# Side-chain swaps in an antibody Fv against a ribonuclease P protein

The starting design is an antibody Fv of 226 residues, modelled against the ribonuclease P protein component of Candidatus Wolfebacteria.

Target sequence: MLQKFFRLPIQEWMKDKKSKTIAIKGNFFIVRKRENGKNFSRFGVLASAKVFRGAVKRNRIKRKIFEAIRVSGLCQIPGKDILISVLPVAAGLPEEKIMESLPIILEKI

Starting design: VH: EVKLLESGGGLVKPGGSLKLSCTASGINFAYYAISWVRQIPEKRLEWVASIYFKGYTNYPDSVAGRFTISRDNVRNILYLQMSSLRSEDTALYYCARVDDFDYWGQGTLVTVSS VL: DIVMTQAAFSNPVTLGTSASISCRSTKSLSDEDREMRLYWYLQKPGQSPQLLIYQLSNRASGVPNRFSSSGSGTDFTLRISRVEAEDVGVYYCAQGQFPPYTFGGGTKLEIK

Co-folded model of the target and the binder:
Amino acid sequence: MLQKFFRLPIQEWMKDKKSKTIAIKGNFFIVRKRENGKNFSRFGVLASAKVFRGAVKRNRIKRKIFEAIRVSGLCQIPGKDILISVLPVAAGLPEEKIMESLPIILEKI
Amino acid sequence: EVKLLESGGGLVKPGGSLKLSCTASGINFAYYAISWVRQIPEKRLEWVASIYFKGYTNYPDSVAGRFTISRDNVRNILYLQMSSLRSEDTALYYCARVDDFDYWGQGTLVTVSS
Amino acid sequence: DIVMTQAAFSNPVTLGTSASISCRSTKSLSDEDREMRLYWYLQKPGQSPQLLIYQLSNRASGVPNRFSSSGSGTDFTLRISRVEAEDVGVYYCAQGQFPPYTFGGGTKLEIK
Repeated sequence: MLQKFFRLPIQEWMKDKKSKTIAIKGNFFIVRKRENGKNFSRFGVLASAKVFRGAVKRNRIKRKIFEAIRVSGLCQIPGKDILISVLPVAAGLPEEKIMESLPIILEKI
Repeated sequence: EVKLLESGGGLVKPGGSLKLSCTASGINFAYYAISWVRQIPEKRLEWVASIYFKGYTNYPDSVAGRFTISRDNVRNILYLQMSSLRSEDTALYYCARVDDFDYWGQGTLVTVSS
Repeated sequence: DIVMTQAAFSNPVTLGTSASISCRSTKSLSDEDREMRLYWYLQKPGQSPQLLIYQLSNRASGVPNRFSSSGSGTDFTLRISRVEAEDVGVYYCAQGQFPPYTFGGGTKLEIK
């Protein structure tokens, strides 16, 4: 599980209307990135109830995404705040299919 | 089950070069942070290199410029190219997974001696 | 670089009693609002190191609950309740809070 230190404070992200944001869209994810000026990167994950009906499923996919980020070492790359959102087109798909596309979008960060 | 196996150690003279390998099963190296950690003969452990997803690498000052970590994602092999070797590089070299080093190989012995 | 200091030997313990192994860092690892990246490893005779404790107090998979770790600032302790014969080995602390990763010199657990 990714340490809280490397997790993006999503509420603060949403309040910030001034930072330049670059969006990258993949098959099942959209990734939004900003520069953070730190010696490391932070990651947030959005999985809405519109995509995942049950809270258990939402929390499970979030944990899988955070674990993939943790084991990749991506937080050791400096300078980026990254928000990963699961797109509505992923609704109803097996988690394995959704997770298979994650490395593809992460390569574009 | 994750298994890591190092190879390529041996005896080399100071100033020489050696390339270590780490093979893996149960893990796809391309998606994980993987590191080399060495154990000096007095049993002290020292981190020597990491490679992350997207190929970002990191080294301590003691080996920076002399050692190069790399990997072959097709063959699932991690490498450590060592050059300008010194006697203080003599150690048992392990590969280890992730930044908390949750899995370790058996180690491969490098001896740098005249 | 942050130096992690351990005594080379623990006080010898009787099987079934408790042992404590200390580790000290040259810089506080609790200097910010972040989880401490303090680790403990066991190297049994003739084996590779194995992870026991990650992020200060979390036991790695398969590690018995008789192992616990605590600490703050610069002082950290691994406690082993009900020491068993298979606990013999060298215990290393390590920090990953501030680059580079650094390890303590190891503490050999001795049983009477």

All structures and effects on binding described here are a prediction model's estimates, presumably reasonable but never measured. Numbering is sequential along each chain and follows no antibody scheme. Binder residues are marked VH or VL, and all others belong to the target.

VH lies against a largely helical surface. The backbones of VH A33 and VH F53 hydrogen-bond to those of V71 and S72, while VH Y31, VH Y32, VH Y52 and VH Y56 rest on the surrounding residues. VH D100 forms a salt bridge with R70, and VH K54 reaches the target's C-terminal backbone. VL meets the N-terminal segment at Q3 and F5.

## VH Y52R

The first swap puts arginine in place of VH Y52, which lies against G73 and Q76. Its predicted effect on binding is strongly unfavorable. The mutant cannot be placed reliably, perhaps because a flexible, charged side chain cannot reproduce tyrosine's close fit over a glycine.

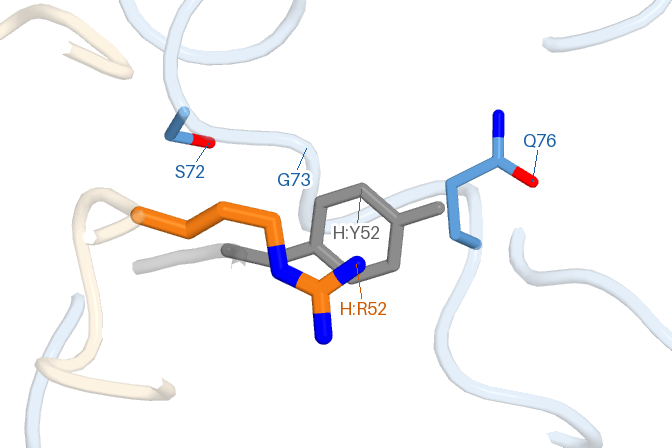
VH Y52R beside S72, G73 and Q76, with the old side chain in gray, the new one in orange and target residues in blue. The close-ups each come from a single predicted structure, whose polar contacts are dashed; some don't hold up in repeat predictions, and the text doesn't count them.

## VL R37Y

VL R37, which touches Q3, becomes tyrosine. The mutant is predicted to hold the target less well than the starting design. Its position is uncertain, so no contact explains the loss.

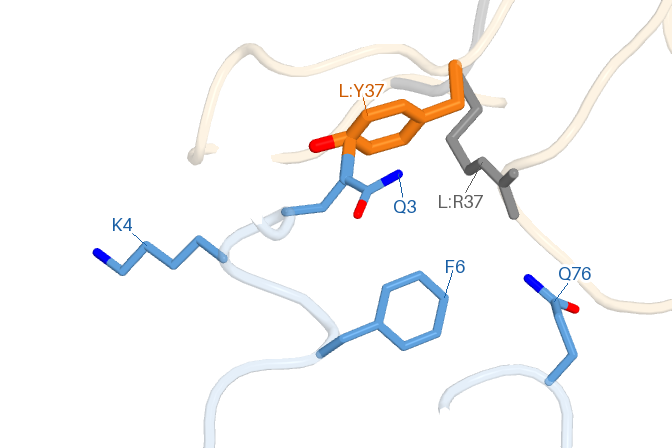
VL R37Y with target Q3, K4, F6 and Q76.

## VL E32D

VL E32 grazes F5, and aspartate shortens it by one carbon. The modelled interface becomes neither stronger nor weaker, and the swap is not kept. The aspartate finds no lasting partner, suggesting that the original contact adds little.

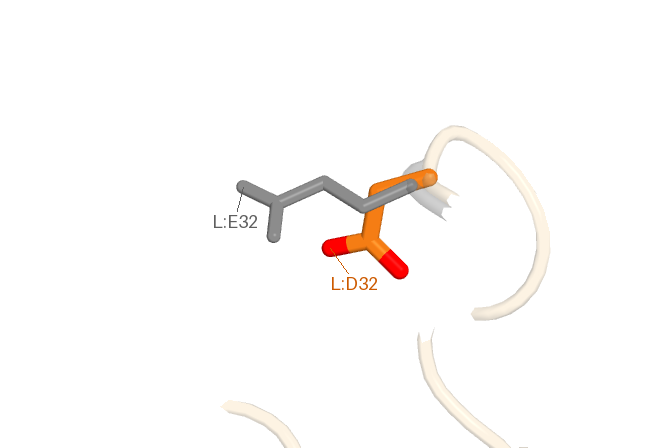
VL E32D, with the old binder laid onto the new pose and no target residue near enough to draw.

## VH V98Y

VH V98, in the third heavy-chain loop, sits against V71 and is enlarged to tyrosine. The prediction is favorable, making this mutant the best design so far. The ring covers G73 and the residue hydrogen-bonds to Q76, so added reach and a polar tip probably both help. Elsewhere, VH Y31 gains contact with A68 and V71 and a hydrogen bond to the A68 backbone, while VH K54 leaves L74.

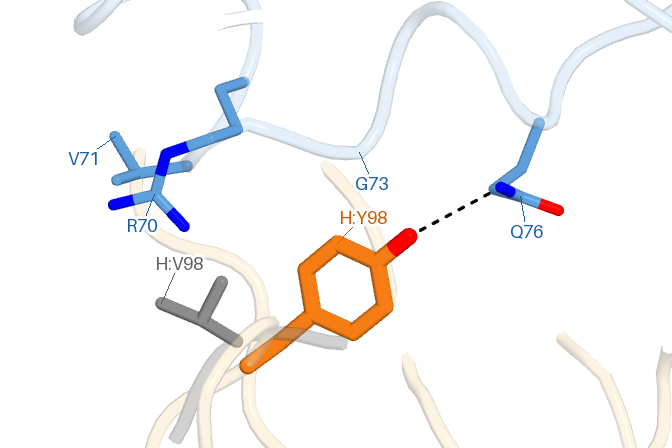
VH V98Y among target R70, V71, G73 and Q76.

## VL R37Y on the VH V98Y background

Tyrosine again replaces VL R37, which still touches Q3. This mutant is expected to bind about as well as the best design so far and is set aside. The tyrosine rests on Q3 and hydrogen-bonds to the backbone at M1 and Q3. These bonds may merely replace ones made with water.

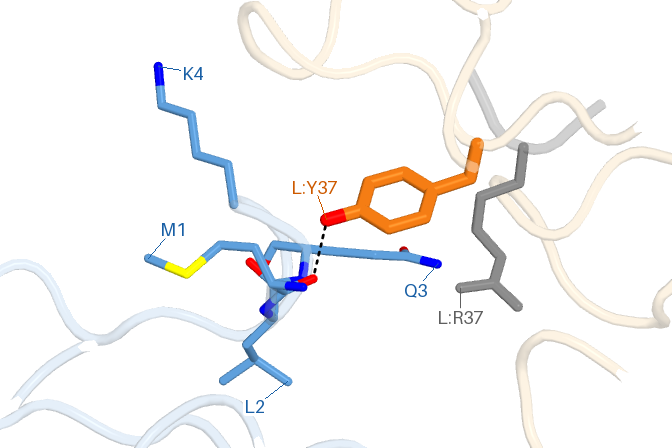
VL R37Y beside target residues M1 to K4.

## VH Y56L

Leucine replaces VH Y56, which leans on I77. The computed interface becomes much weaker, and no dependable binding mode emerges. Although I77 is nonpolar, a nonpolar partner is apparently insufficient, and tyrosine's broad face may matter.

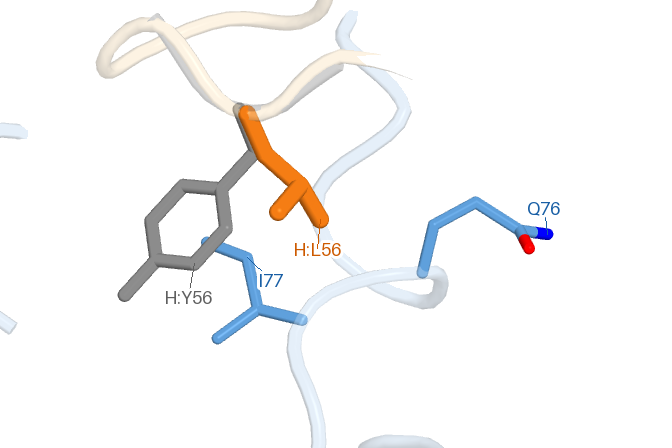
VH Y56L near target Q76 and I77.

## VH Y52F

This swap removes only the hydroxyl from VH Y52, the ring over G73 and Q76. It is predicted to be strongly unfavorable, leaving the complex poorly defined. The hydroxyl therefore seems important, although the tyrosine shows no hydrogen bond to the target that would explain why.

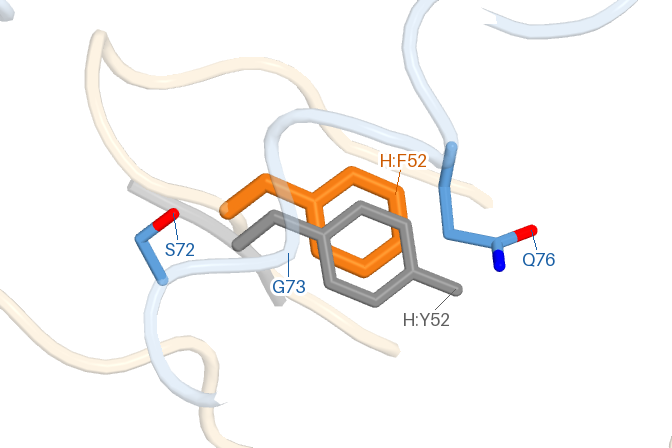
VH Y52F with target S72, G73 and Q76.

## VH Y31H/Y56W and VL R37Q

VH Y31 now hydrogen-bonds to the A68 backbone and touches A68, V71, S72, P103 and L106. It becomes histidine, while VH Y56 on I77 becomes tryptophan and VL R37 on Q3 becomes glutamine. The mutant is predicted to bind far worse than the best design so far. It has no reliable placement, and the loss cannot be assigned to any one swap.

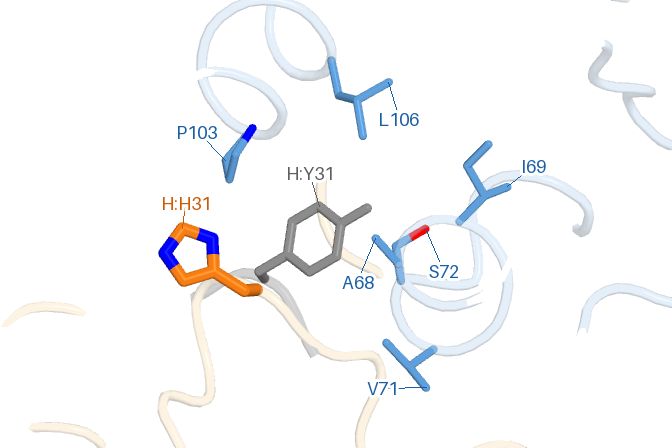
VH Y31H amid target A68, V71, S72, P103 and L106.

## VH Y32M/D99E and VL D33L

These swaps alter VH Y32 on V71, VH D99 in a salt bridge with R70, and VL D33 at the fringe of K4 and F5. Under them the predicted interface weakens, and its geometry is uncertain. Losing the ring over V71 is one possible cause, but none of the three swaps is tested alone.

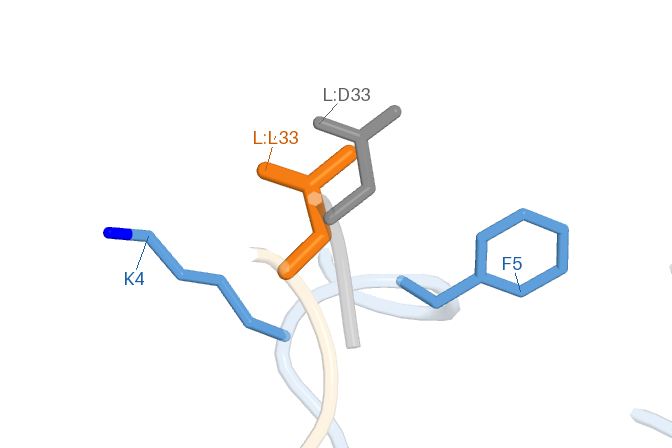
VL D33L beside target K4 and F5.

## VH F53N

Asparagine replaces VH F53, which pairs with the S72 backbone and nestles among S72, L74, P103, L106 and E107. The computed effect is unfavorable. No clear arrangement results, plausibly because a small polar amide suits this partly hydrophobic patch poorly.

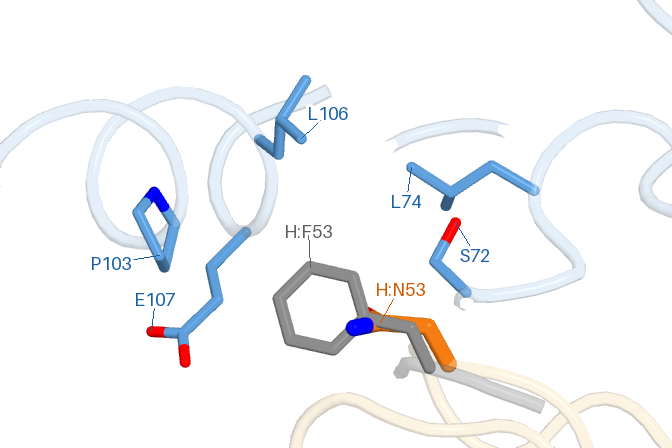
VH F53N with target S72, L74, P103, L106 and E107.

## VH Y98L and VL E35N/Q97L

VH Y98 covers G73 and bonds to Q76, VL E35 bonds to Q3 through its own backbone, and VL Q97 brushes Q3. With all three swapped, the binder is expected to hold the target less well than the best design so far.

VH L98 makes no persistent contact, and VH Y31 loses A68 and V71. VL N35 keeps the backbone bond, VL L97 skims Q3, F5, F6 and Q76, and VL F98 gains F5 and F40. Removing the tyrosine is a likely cause, given its earlier benefit, but is not isolated here.

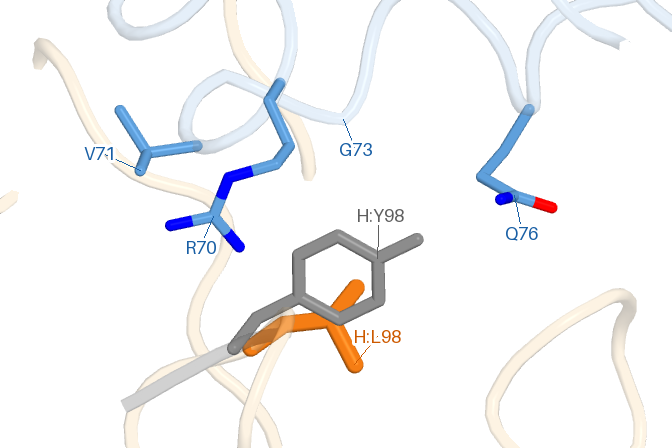
VH Y98L among target R70, V71, G73 and Q76.

## VH Y56M

Methionine takes the place of VH Y56 against I77. The modelled interface becomes weaker, with no trustworthy placement. As with leucine, a nonpolar chain seems unable to stand in for tyrosine's flat ring and hydroxyl.

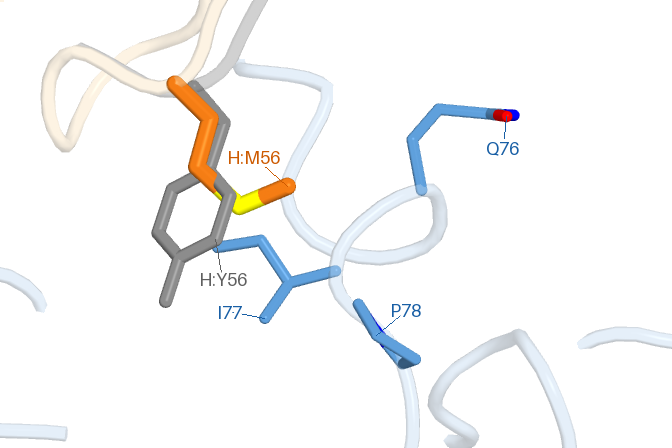
VH Y56M near target Q76, I77 and P78.

## VH D99A

Alanine removes the carboxylate through which VH D99 pairs with R70. The predicted effect is favorable, and the swap is carried forward. The alanine only grazes R70, and VH Y31 loses contact with V71, so the contacts do not explain the gain. With VH D100 available to R70, a second acid may cost more in shed water than it returns.

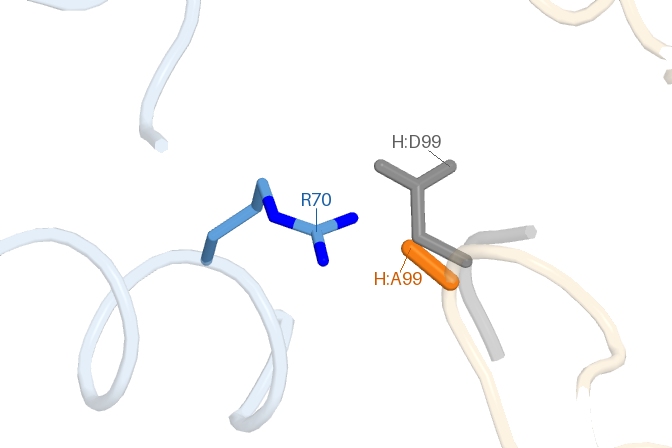
VH D99A beside target R70.

## VH A33G/F53L and VL Q97L

VH A33 pairs with the V71 backbone and touches S72, VH F53 spans the patch around L74 and L106, and VL Q97 brushes Q3. The mutant bearing glycine and two leucines at these sites is predicted to bind better than the best design so far, and all three swaps are kept.

Both backbone pairings, with V71 and S72, survive. VH L53 keeps only S72 and L74 as neighbors, and VL L97 remains marginal at Q3. VH K54 gains L74 and I109, VH Y56 gains Q76, and VH Y31 stops resting on A68. Smaller side chains may let the loops settle closer, though no single swap can be credited.

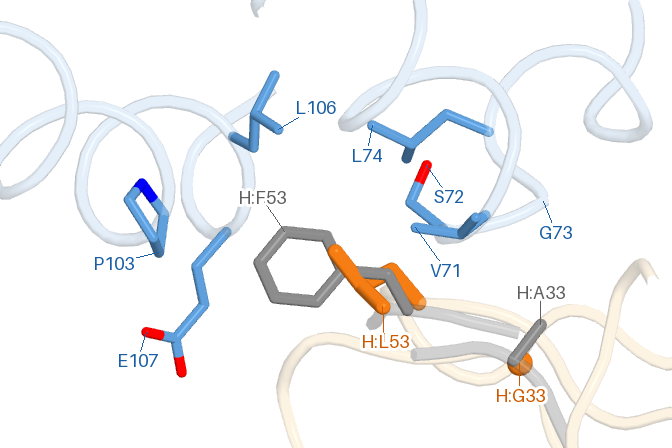
VH A33G/F53L with target V71 to L74, P103, L106 and E107.

## VL S30V

VL S30, which has no regular partner on the target, becomes valine. The computed interface is about as strong as before, and serine stays. The valine is likewise unengaged, which probably explains the result. Elsewhere, VL E32 meets F5, and the apparently intermittent bond from VH Y98 to Q76 returns.

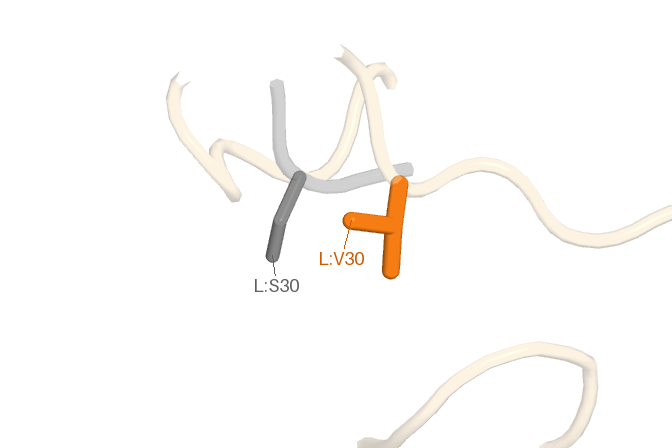
VL S30V, with no target residue close enough to show.

## VL E32D revisited

VL E32 now rests on K4 and is again shortened to aspartate. No appreciable effect on binding is predicted, and glutamate is retained. The aspartate scarcely reaches K4, again suggesting a dispensable contact.

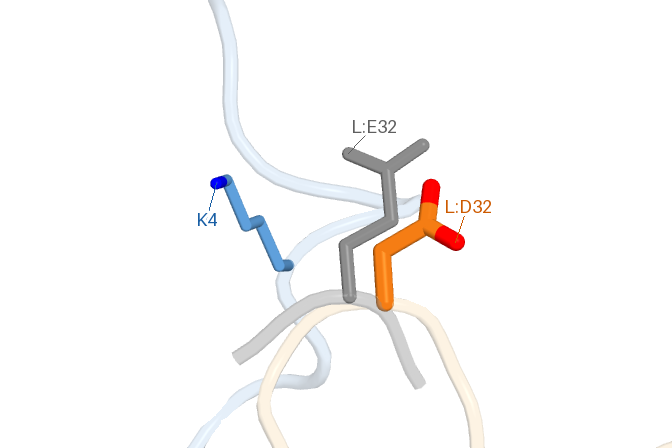
VL E32D beside target K4.

## VH Y31R

Arginine replaces VH Y31, which at this stage lies against P103. The mutant is expected to grip the target better than the best design so far and takes its place. Arginine keeps the P103 contact, VH Y98 bonds to Q76, and VL L97 settles onto Q3 and F6. Meanwhile, VL D33 loses a salt bridge with R7, and VL R37 leaves Q3. Attraction to nearby E107 could contribute, but no salt bridge to it appears.

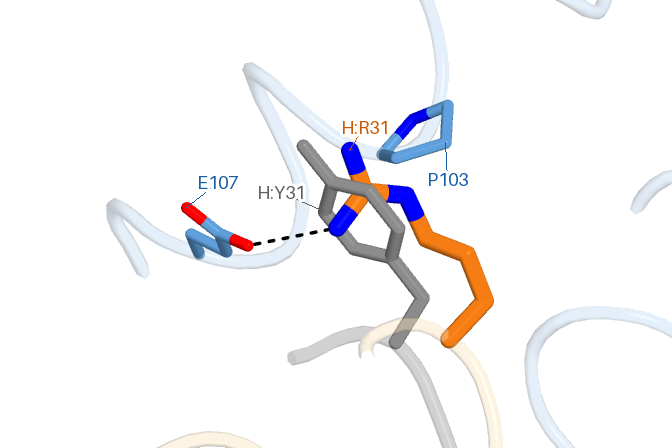
VH Y31R with target P103 and E107.

## VL M36T

VL M36, in glancing contact with Q3, becomes threonine. The predicted interface weakens, and the swap is dropped. Threonine makes no stable contact. VL R37 regains Q3, but VL Q55 loses its bond to the M1 backbone, and VL L97 loses both its Q3 contact and its backbone bond to Q76. Methionine may support these residues from within the binder.

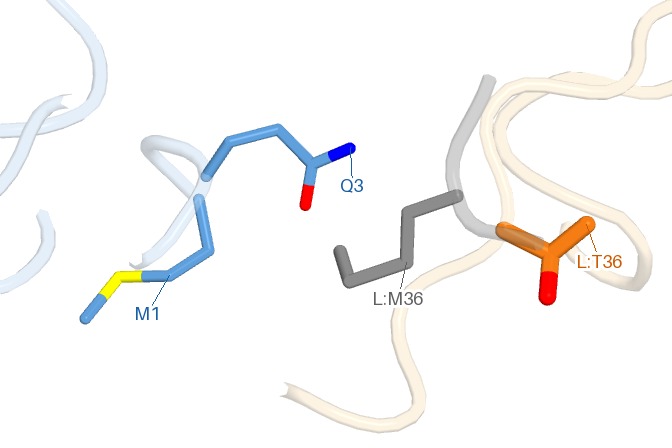
VL M36T near target M1 and Q3.

## The resulting design and what the target favors

The best design overall carries VH Y31R/A33G/F53L/V98Y/D99A and VL Q97L. It is predicted to bind far better than the start, through a confidently modelled interface.

Final design: VH: EVKLLESGGGLVKPGGSLKLSCTASGINFARYGISWVRQIPEKRLEWVASIYLKGYTNYPDSVAGRFTISRDNVRNILYLQMSSLRSEDTALYYCARYADFDYWGQGTLVTVSS VL: DIVMTQAAFSNPVTLGTSASISCRSTKSLSDEDREMRLYWYLQKPGQSPQLLIYQLSNRASGVPNRFSSSGSGTDFTLRISRVEAEDVGVYYCAQGLFPPYTFGGGTKLEIK

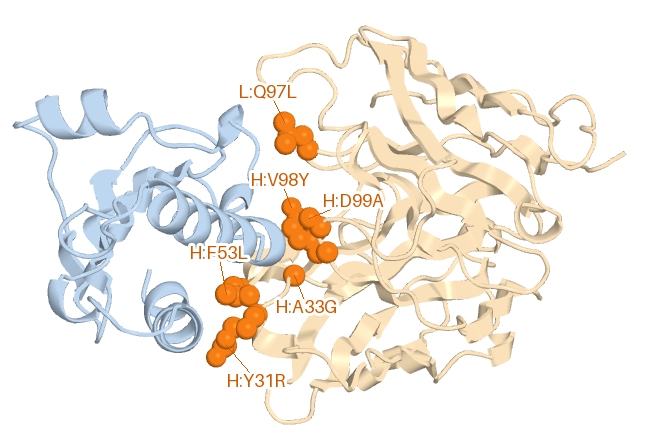
The whole final complex, with the target in pale blue, the binder in pale orange and side chains that differ from the start as orange spheres.

The predictions favor a binder centered on the target stretch from R70 to P78. VH G33 and VH L53 pair with the backbone at V71 and S72, and tyrosines cover the surrounding surface: VH Y32 on V71, VH Y52 and VH Y98 at G73 and Q76, and VH Y56 along Q76 to P78. VH position 53 appears to need a nonpolar side chain, though not necessarily a ring. At the edges, the models favor one acid, VH D100, facing R70, with alanine beside it and VH R31 over P103, while VH K54 holds the C-terminal end.

VL adds a second patch, with nonpolar VL L97 and VL F98 around Q3, F5, F6 and F40, and polar VL D33 and VL Q55 bonding to the N-terminal backbone. Small changes at VL positions 30 and 32 make little predicted difference. The predictions argue against shortening VL M36 to threonine, placing asparagine at VH position 53 and, most strongly, replacing VH Y52 or VH Y56.